# A helical minibinder on a single-strand binding protein

## The starting interface

The starting design is an 81-residue minibinder that lays two helices across the strands and adjoining loops of a single-strand binding family protein from Mycoplasma feriruminatoris.

Target sequence: MNSITLIGQIQGNARLIDTSKDKTINFYEFILKVPRENHIKGEQEYDYFVIKHMINVLQEKFNLYDKTTIVVQGTIESHLFDDNIRSAEYDVWVEKIIYLTTRKTTQ

Starting design: SIIESALRYLEGLIRAQQAAEEEDDPEVREFYKKYDVEKFLRAWDKATPEIREAGLELLDEYAAEYPEAVKIFREALAAKQ

Here is the predicted structure of the unmutated complex.
Amino acid sequence: MNSITLIGQIQGNARLIDTSKDKTINFYEFILKVPRENHIKGEQEYDYFVIKHMINVLQEKFNLYDKTTIVVQGTIESHLFDDNIRSAEYDVWVEKIIYLTTRKTTQ
Amino acid sequence: SIIESALRYLEGLIRAQQAAEEEDDPEVREFYKKYDVEKFLRAWDKATPEIREAGLELLDEYAAEYPEAVKIFREALAAKQ
Repeated sequence: MNSITLIGQIQGNARLIDTSKDKTINFYEFILKVPRENHIKGEQEYDYFVIKHMINVLQEKFNLYDKTTIVVQGTIESHLFDDNIRSAEYDVWVEKIIYLTTRKTTQ
Repeated sequence: SIIESALRYLEGLIRAQQAAEEEDDPEVREFYKKYDVEKFLRAWDKATPEIREAGLELLDEYAAEYPEAVKIFREALAAKQ
């Protein structure tokens, strides 16, 4: 069991990467821009994370818009391509999102 | 199987890159292109010849439906060798 917490701002709108067969679940990815704590007097440095989230369209309103500030509570998951060489790729999955700002104002 | 898992991973990258082409912000679009291409090339470098051959067939299979995504990955492979 693992847990990850990230606080940051969504950069760009979330991209829809897949849908369930019955179209009740949409699979999204989005970029979360997270300020680094080790900054100095210069420009703020950021970490950029690609976050995955499943949204049941009957249970959750879509709110993953550009510039929205959120807290992501989730898990990190590894993938191994272990035919010949062990290596890990990592995905961050949302378990819960807390929205700290309203979505981007429409023009 | 491992081959099926690897192909599902590569298919996911093709779909994700196709979705990124719809992004209006060029900085975000370029970020996803780099992100997806790097993941694709890392997977390719670790793949067996059997998985690579199946991966090329997968790109051919998607070429009509997702032409821009397939083009990006083919160009990435060509630039690598």

All structures and binding effects described here come from computational prediction, not laboratory measurement. Target residues are labelled as such; all others belong to the binder.

Early in helix 2, Phe31, Tyr32 and Tyr35 cover a hydrophobic patch formed by target Ile31, Tyr48 and Val50. Nearby, Asp36 and the backbone of Ala16 engage target Arg15. Further along, Lys39 pairs with target Asp91, and Arg42 and Lys46 with target Glu89, while Tyr9 and Ala43 rest against target Phe81. Each variant is made from the best design so far, called the parent.

## The hydrophobic patch and its surroundings

Phe31→Ala removes the helix 2 ring that covers target Ile31, Tyr48 and Val50. The variant is predicted to roughly match the parent, which is retained. Ala31 makes no lasting contact, but Tyr35 shifts from target Val50 to target Ile31, and Ala19 meets target Ile17. These adjustments may compensate for the missing ring.

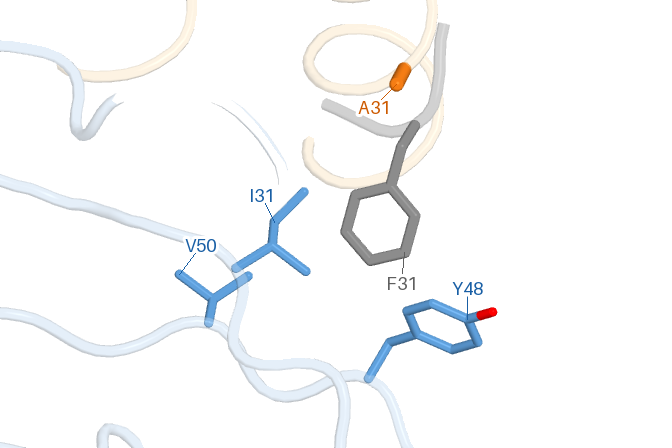
Phe31→Ala, with the old side chain in gray, the new one in orange, and target Ile31, Tyr48 and Val50 in blue. Throughout, dashed lines are the polar contacts of just the one model drawn; the description keeps to bonds found in a majority of the models.

Ala16→His + Glu23→Leu + Arg42→Asn alters the helix 1 residue bonded to target Arg15, a loop residue grazing target Gly12 and Asn13, and a salt-bridge partner of target Glu89. This binder likely ranks far below the parent. It cannot be placed reliably on the target; crowding at position 16 and loss of the salt bridge are possible contributors.

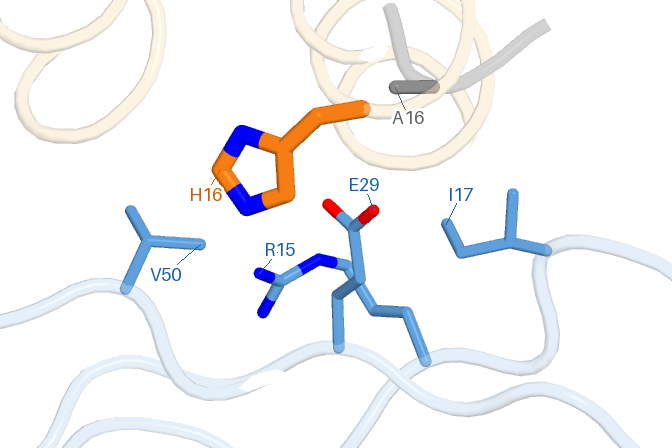
Ala16→His beside target Arg15, Ile17, Glu29 and Val50.

Ile2→Ala + Tyr32→Ile shortens a helix 1 residue that brushes target Asp82 and Asp83 and replaces the ring lying against target Arg15 and Ile31. With these mutations, the complex is predicted to weaken. Its geometry is uncertain, but branched isoleucine may substitute poorly for a flat ring.

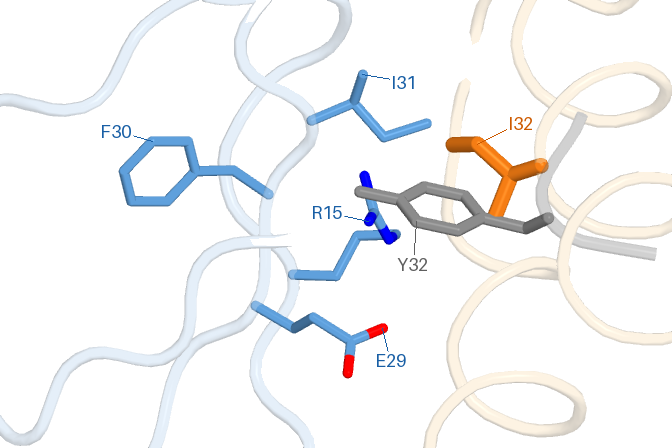
Tyr32→Ile beside target Arg15, Glu29, Phe30 and Ile31.

Ala16→Tyr + Tyr35→Leu enlarges the residue next to target Arg15 and removes the ring touching target Val50. Modeling suggests that the pair loosens binding relative to the parent. No dependable arrangement emerges, although a second setback with a large residue at position 16 suggests limited room there.

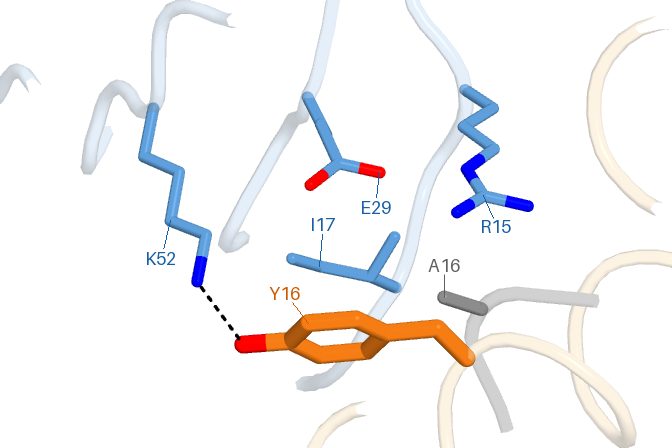
Ala16→Tyr near target Arg15, Ile17, Glu29 and Lys52.

Phe31→Leu + Tyr32→Phe changes neighboring rings over the hydrophobic patch and target Arg15. Compared with the parent, the variant shows little change in predicted affinity and is not carried forward. Leu31 touches target Gln11 and Ile31, while Phe32 still lies against target Arg15 and Ile31. The tyrosine hydroxyl therefore appears dispensable.

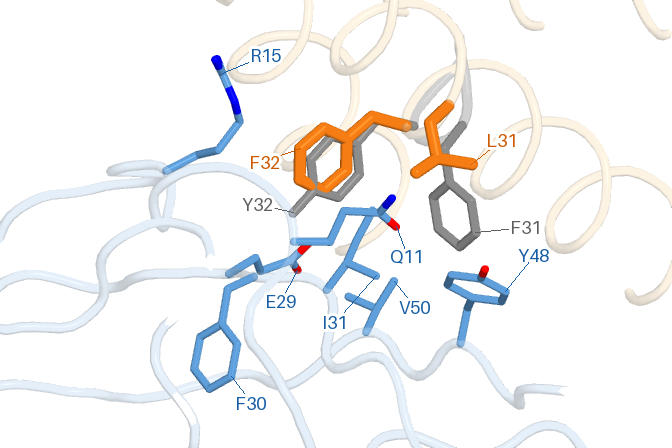
Phe31→Leu + Tyr32→Phe with target Gln11, Arg15, Ile31, Tyr48 and Val50.

## The Phe81 loop of the target and the neighboring strands

Ile2→His + Arg42→His replaces the residue skimming target Asp82 and Asp83 and the arginine paired with target Glu89. Binding is expected to be about as strong as in the parent, which stays. His2 meets target Leu80, and His42 hydrogen-bonds to target Glu89, plausibly standing in for the salt bridge.

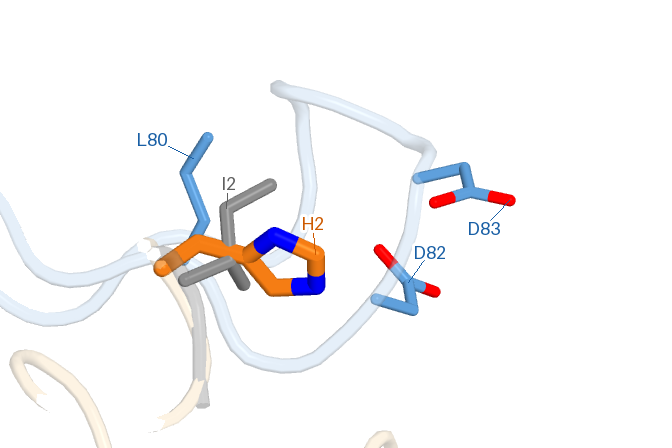
Ile2→His near target Leu80, Asp82 and Asp83, with the old binder superimposed on the new pose.

Ala47→Leu enlarges a residue in the loop after helix 2 that has no persistent target contact. The variant is predicted to underperform the parent by a wide margin. No binding mode is clear, but this mutation acts alone: leucine may crowd the facing target loop or distort the binder's own turn.

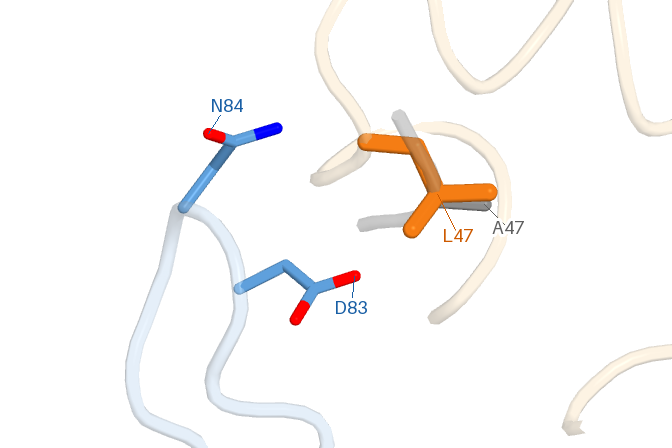
Ala47→Leu near target Asp83 and Asn84, superimposed on the parent's pose.

Tyr9→Gln + Phe31→Leu + Lys46→Ile changes the ring on target Phe81, a ring on the hydrophobic patch, and the lysine engaging target Ser87 and Glu89. The binder likely ranks far below the parent, with its placement unresolved. Since Leu31 is tolerated alongside Phe32, suspicion falls on the loss of Tyr9 or Lys46.

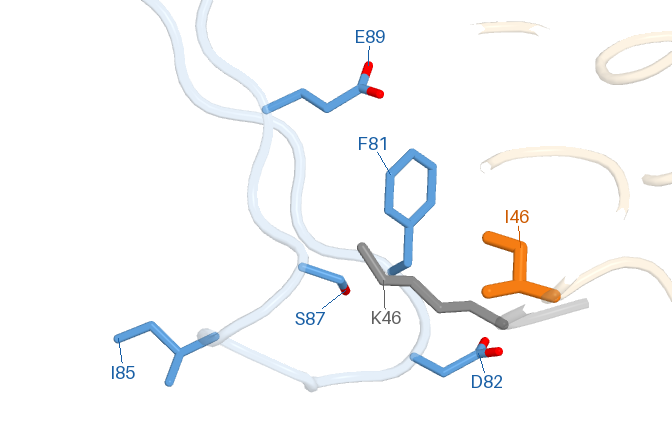
Lys46→Ile among target Phe81, Asp82, Ile85, Ser87 and Glu89.

Glu23→His + Tyr32→Ile alters the loop residue near target Gly12 and Asn13 and the ring against target Arg15 and Ile31. Owing to this pair, the modeled complex weakens sharply. Its contacts cannot be assigned, but both Ile32 variants fare poorly, consistent with a preference for an aromatic ring.

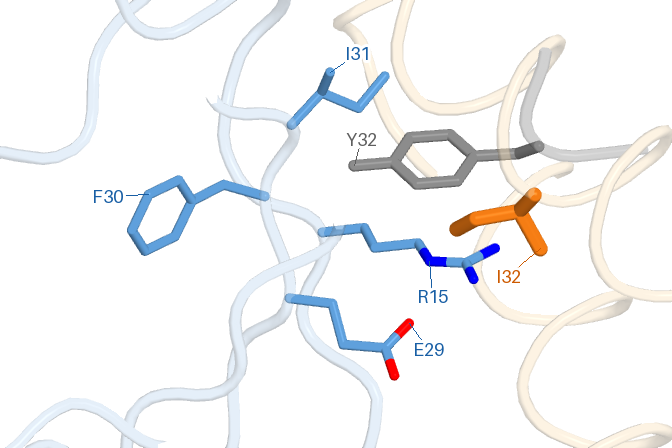
Tyr32→Ile near target Arg15, Glu29, Phe30 and Ile31, superimposed on the parent's pose.

Ile2→Lys + Ala16→Asp + Val28→Asp introduces charges at positions that respectively graze target Asp82 and Asp83, bond to target Arg15, and touch target Gln11 and Gly12. Modeling suggests looser binding than the parent's, without a trustworthy pose. Asp16 might repel target Glu29, and Asp28 might be costly to shield from water.

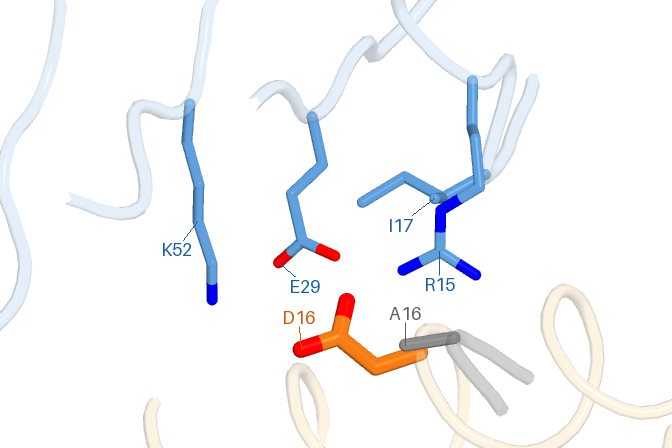
Ala16→Asp beside target Arg15, Ile17, Glu29 and Lys52.

Phe31→Val + Lys46→Ala trims a ring on the hydrophobic patch and the lysine reaching target Ser87 and Glu89. Against the parent, the variant shows a large loss of predicted affinity and no well-defined placement. Because position 31 tolerates even alanine, losing the reach and charge of Lys46 is the likelier cause.

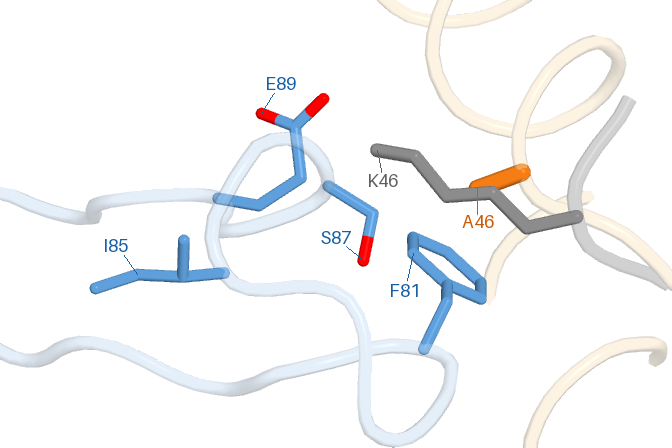
Lys46→Ala with target Phe81, Ile85, Ser87 and Glu89.

Tyr9→Thr + Phe31→Glu puts polar side chains in place of rings that contact target Phe81 and the hydrophobic patch. Binding is expected to be much weaker than in the parent. The structure is too uncertain to separate two plausible costs: lost aromatic packing at position 9 and a charge facing nonpolar surface.

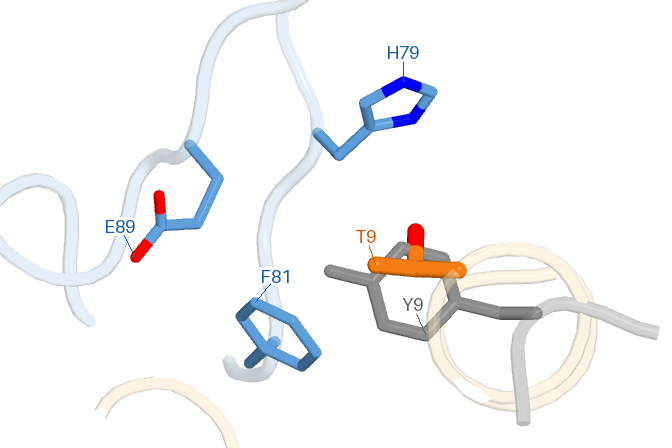
Tyr9→Thr beside target His79, Phe81 and Glu89.

## The surface around target Arg15 and Glu29

Ala16→Ser + Tyr32→Phe + Lys39→Arg modifies the residue whose backbone bonds to target Arg15, the ring on target Arg15 and Ile31, and the partner of target Asp91. The variant is predicted to outperform the starting design by a wide margin and becomes the parent.

Ser16 keeps the backbone bond and adds side-chain hydrogen bonds to target Arg15 and Glu29. Phe32 extends its packing to target Glu29 and Val50, whereas Arg39 only skims target Glu89. Elsewhere, Arg8 gains a salt bridge to target Glu77, and Asp36 loses its own to target Arg15. Serine plausibly fits a tight polar site, perhaps helped by removal of the tyrosine hydroxyl, but no single mutation can be credited.

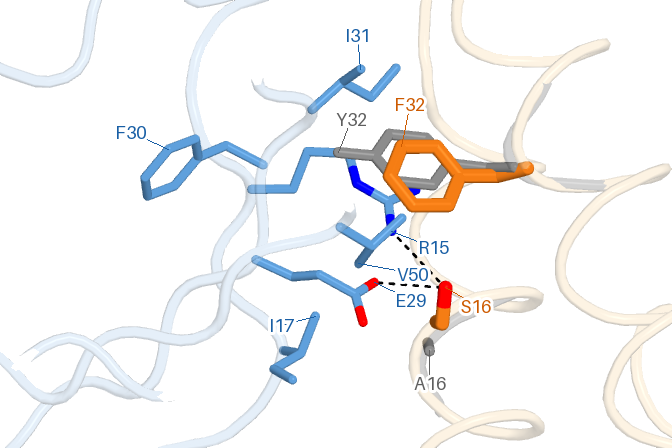
Ala16→Ser + Tyr32→Phe with target Arg15, Ile17, Glu29, Ile31 and Val50.

Ser5→Tyr + Phe32→Met + Arg42→Met replaces a helix 1 serine hydrogen-bonded to target His79, the newly installed ring on the hydrophobic patch, and a salt-bridge partner of target Glu89. The binder likely ranks far below the parent. No reliable complex is obtained, and added bulk, lost aromatic packing or lost polar pairing could each contribute.

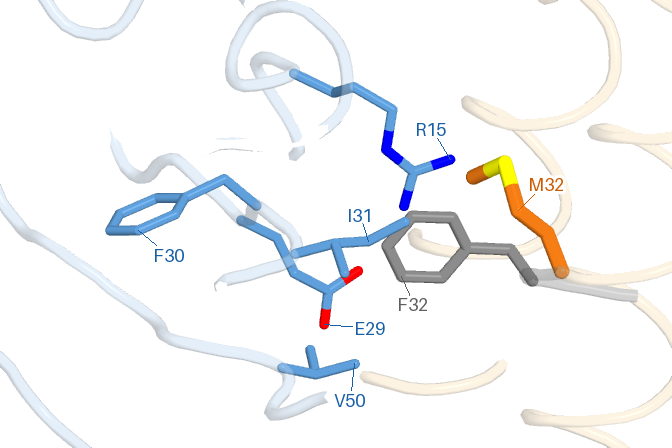
Phe32→Met near target Arg15, Glu29, Ile31 and Val50, superimposed on the parent's pose.

## The rim of the interface

Thr48→Ser removes a methyl group from a loop residue that touches target Asp82 and shares a backbone hydrogen bond with target Phe81. Owing to this mutation, the complex is predicted to strengthen, and the variant becomes the parent. Ser48 makes the same contacts, so they do not explain the gain.

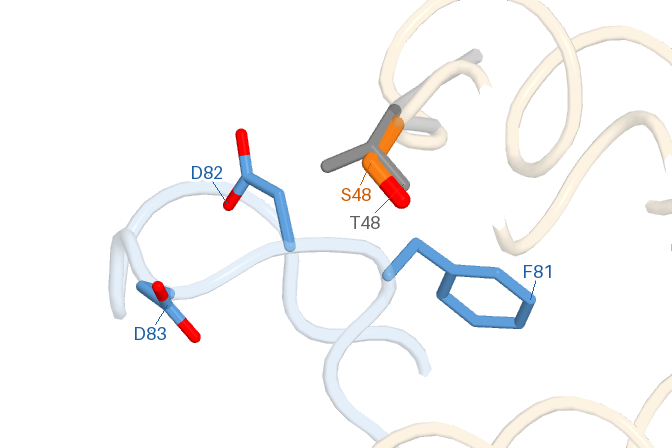
Thr48→Ser beside target Phe81, Asp82 and Asp83.

Ile2→Asn + Leu10→Phe changes helix 1 residues that, in this parent, lie against target Leu80 and Phe81, respectively. The modeled complex suggests tighter binding, and both mutations are carried forward. Asn2 hydrogen-bonds to target Asp83, while Phe10 maintains contact with target Phe81. An amide may suit the acidic loop, and a ring the aromatic neighbor, but their effects are not separated.

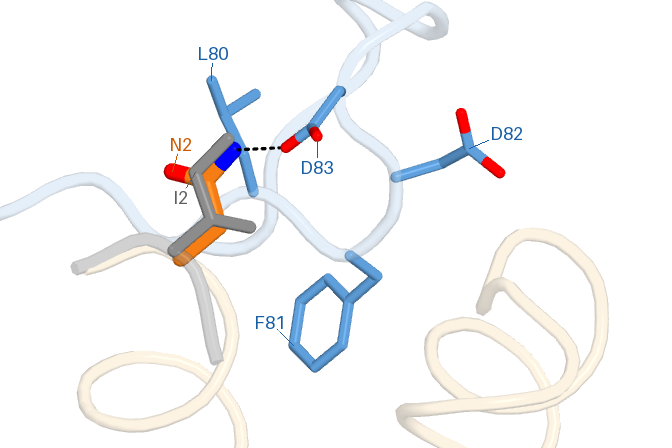
Ile2→Asn with target Leu80, Phe81, Asp82 and Asp83.

Arg15→Asn shortens the binder's own Arg15, which extends from helix 1 to lie against target Asp18 in a salt bridge. The variant shows a loss of predicted affinity, so the parent is retained. Asn15 only grazes target Ile17 and Asp18, probably lacking the length and charge to replace arginine. Farther away, Asn2 loses its bond to target Asp83, and Lys46 its packing against target Phe81 and Ile85.

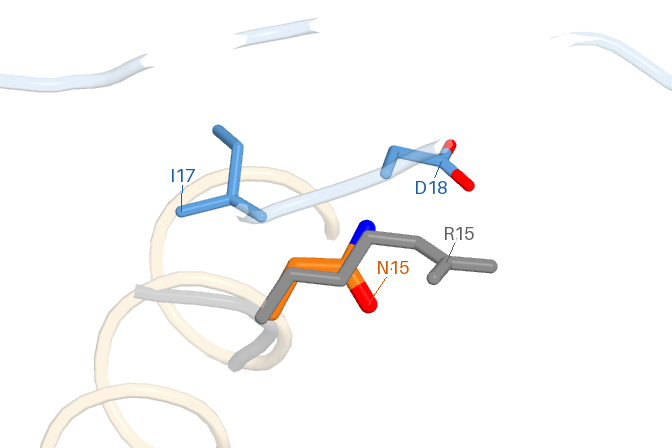
Binder Arg15→Asn beside target Ile17 and Asp18.

## The interface as a whole

The best design carries Ile2→Asn + Leu10→Phe + Ala16→Ser + Tyr32→Phe + Lys39→Arg + Thr48→Ser. It is predicted to bind far better than the starting design, and its interface is modeled with confidence.

Final design: SNIESALRYFEGLIRSQQAAEEEDDPEVREFFKKYDVERFLRAWDKASPEIREAGLELLDEYAAEYPEAVKIFREALAAKQ

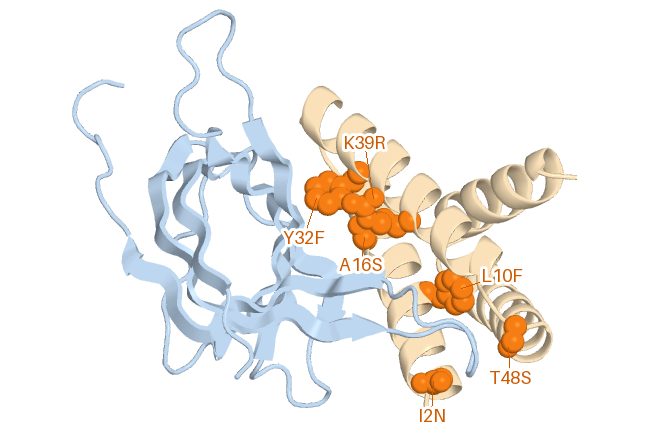
The final complex, with the target in pale blue, the binder in pale orange, and side chains that differ from the start as orange spheres.

The predictions favor a nonpolar enclosure for target Phe81, supplied by the rings of Tyr9 and Phe10 together with Ala6, Ala43, Ala47 and Ile51. In the binder's loop, single mutations support alanine over leucine at position 47 and serine over threonine at position 48. Around target Arg15 and Glu29, the favored combination is a small hydrogen-bonding residue at position 16 and phenylalanine at position 32. Position 31 tolerates alanine or leucine despite its place on the hydrophobic patch.

The predictions also favor long, positive side chains facing the target's acids: binder Arg15 for target Asp18, and Lys46 and Arg42 for target Glu89, although a hydrogen-bonding histidine appears adequate at position 42. Short polar residues complete the rim, with Asn2 at target Asp83 and Ser5 at target His79.

The changes to avoid, on these predictions, are bulk at position 47 and loss of the salt bridge at position 15. Less certainly, because the evidence comes from combined mutations, they include large or acidic residues at position 16, nonaromatic residues at positions 9 and 32, and removal of Lys46.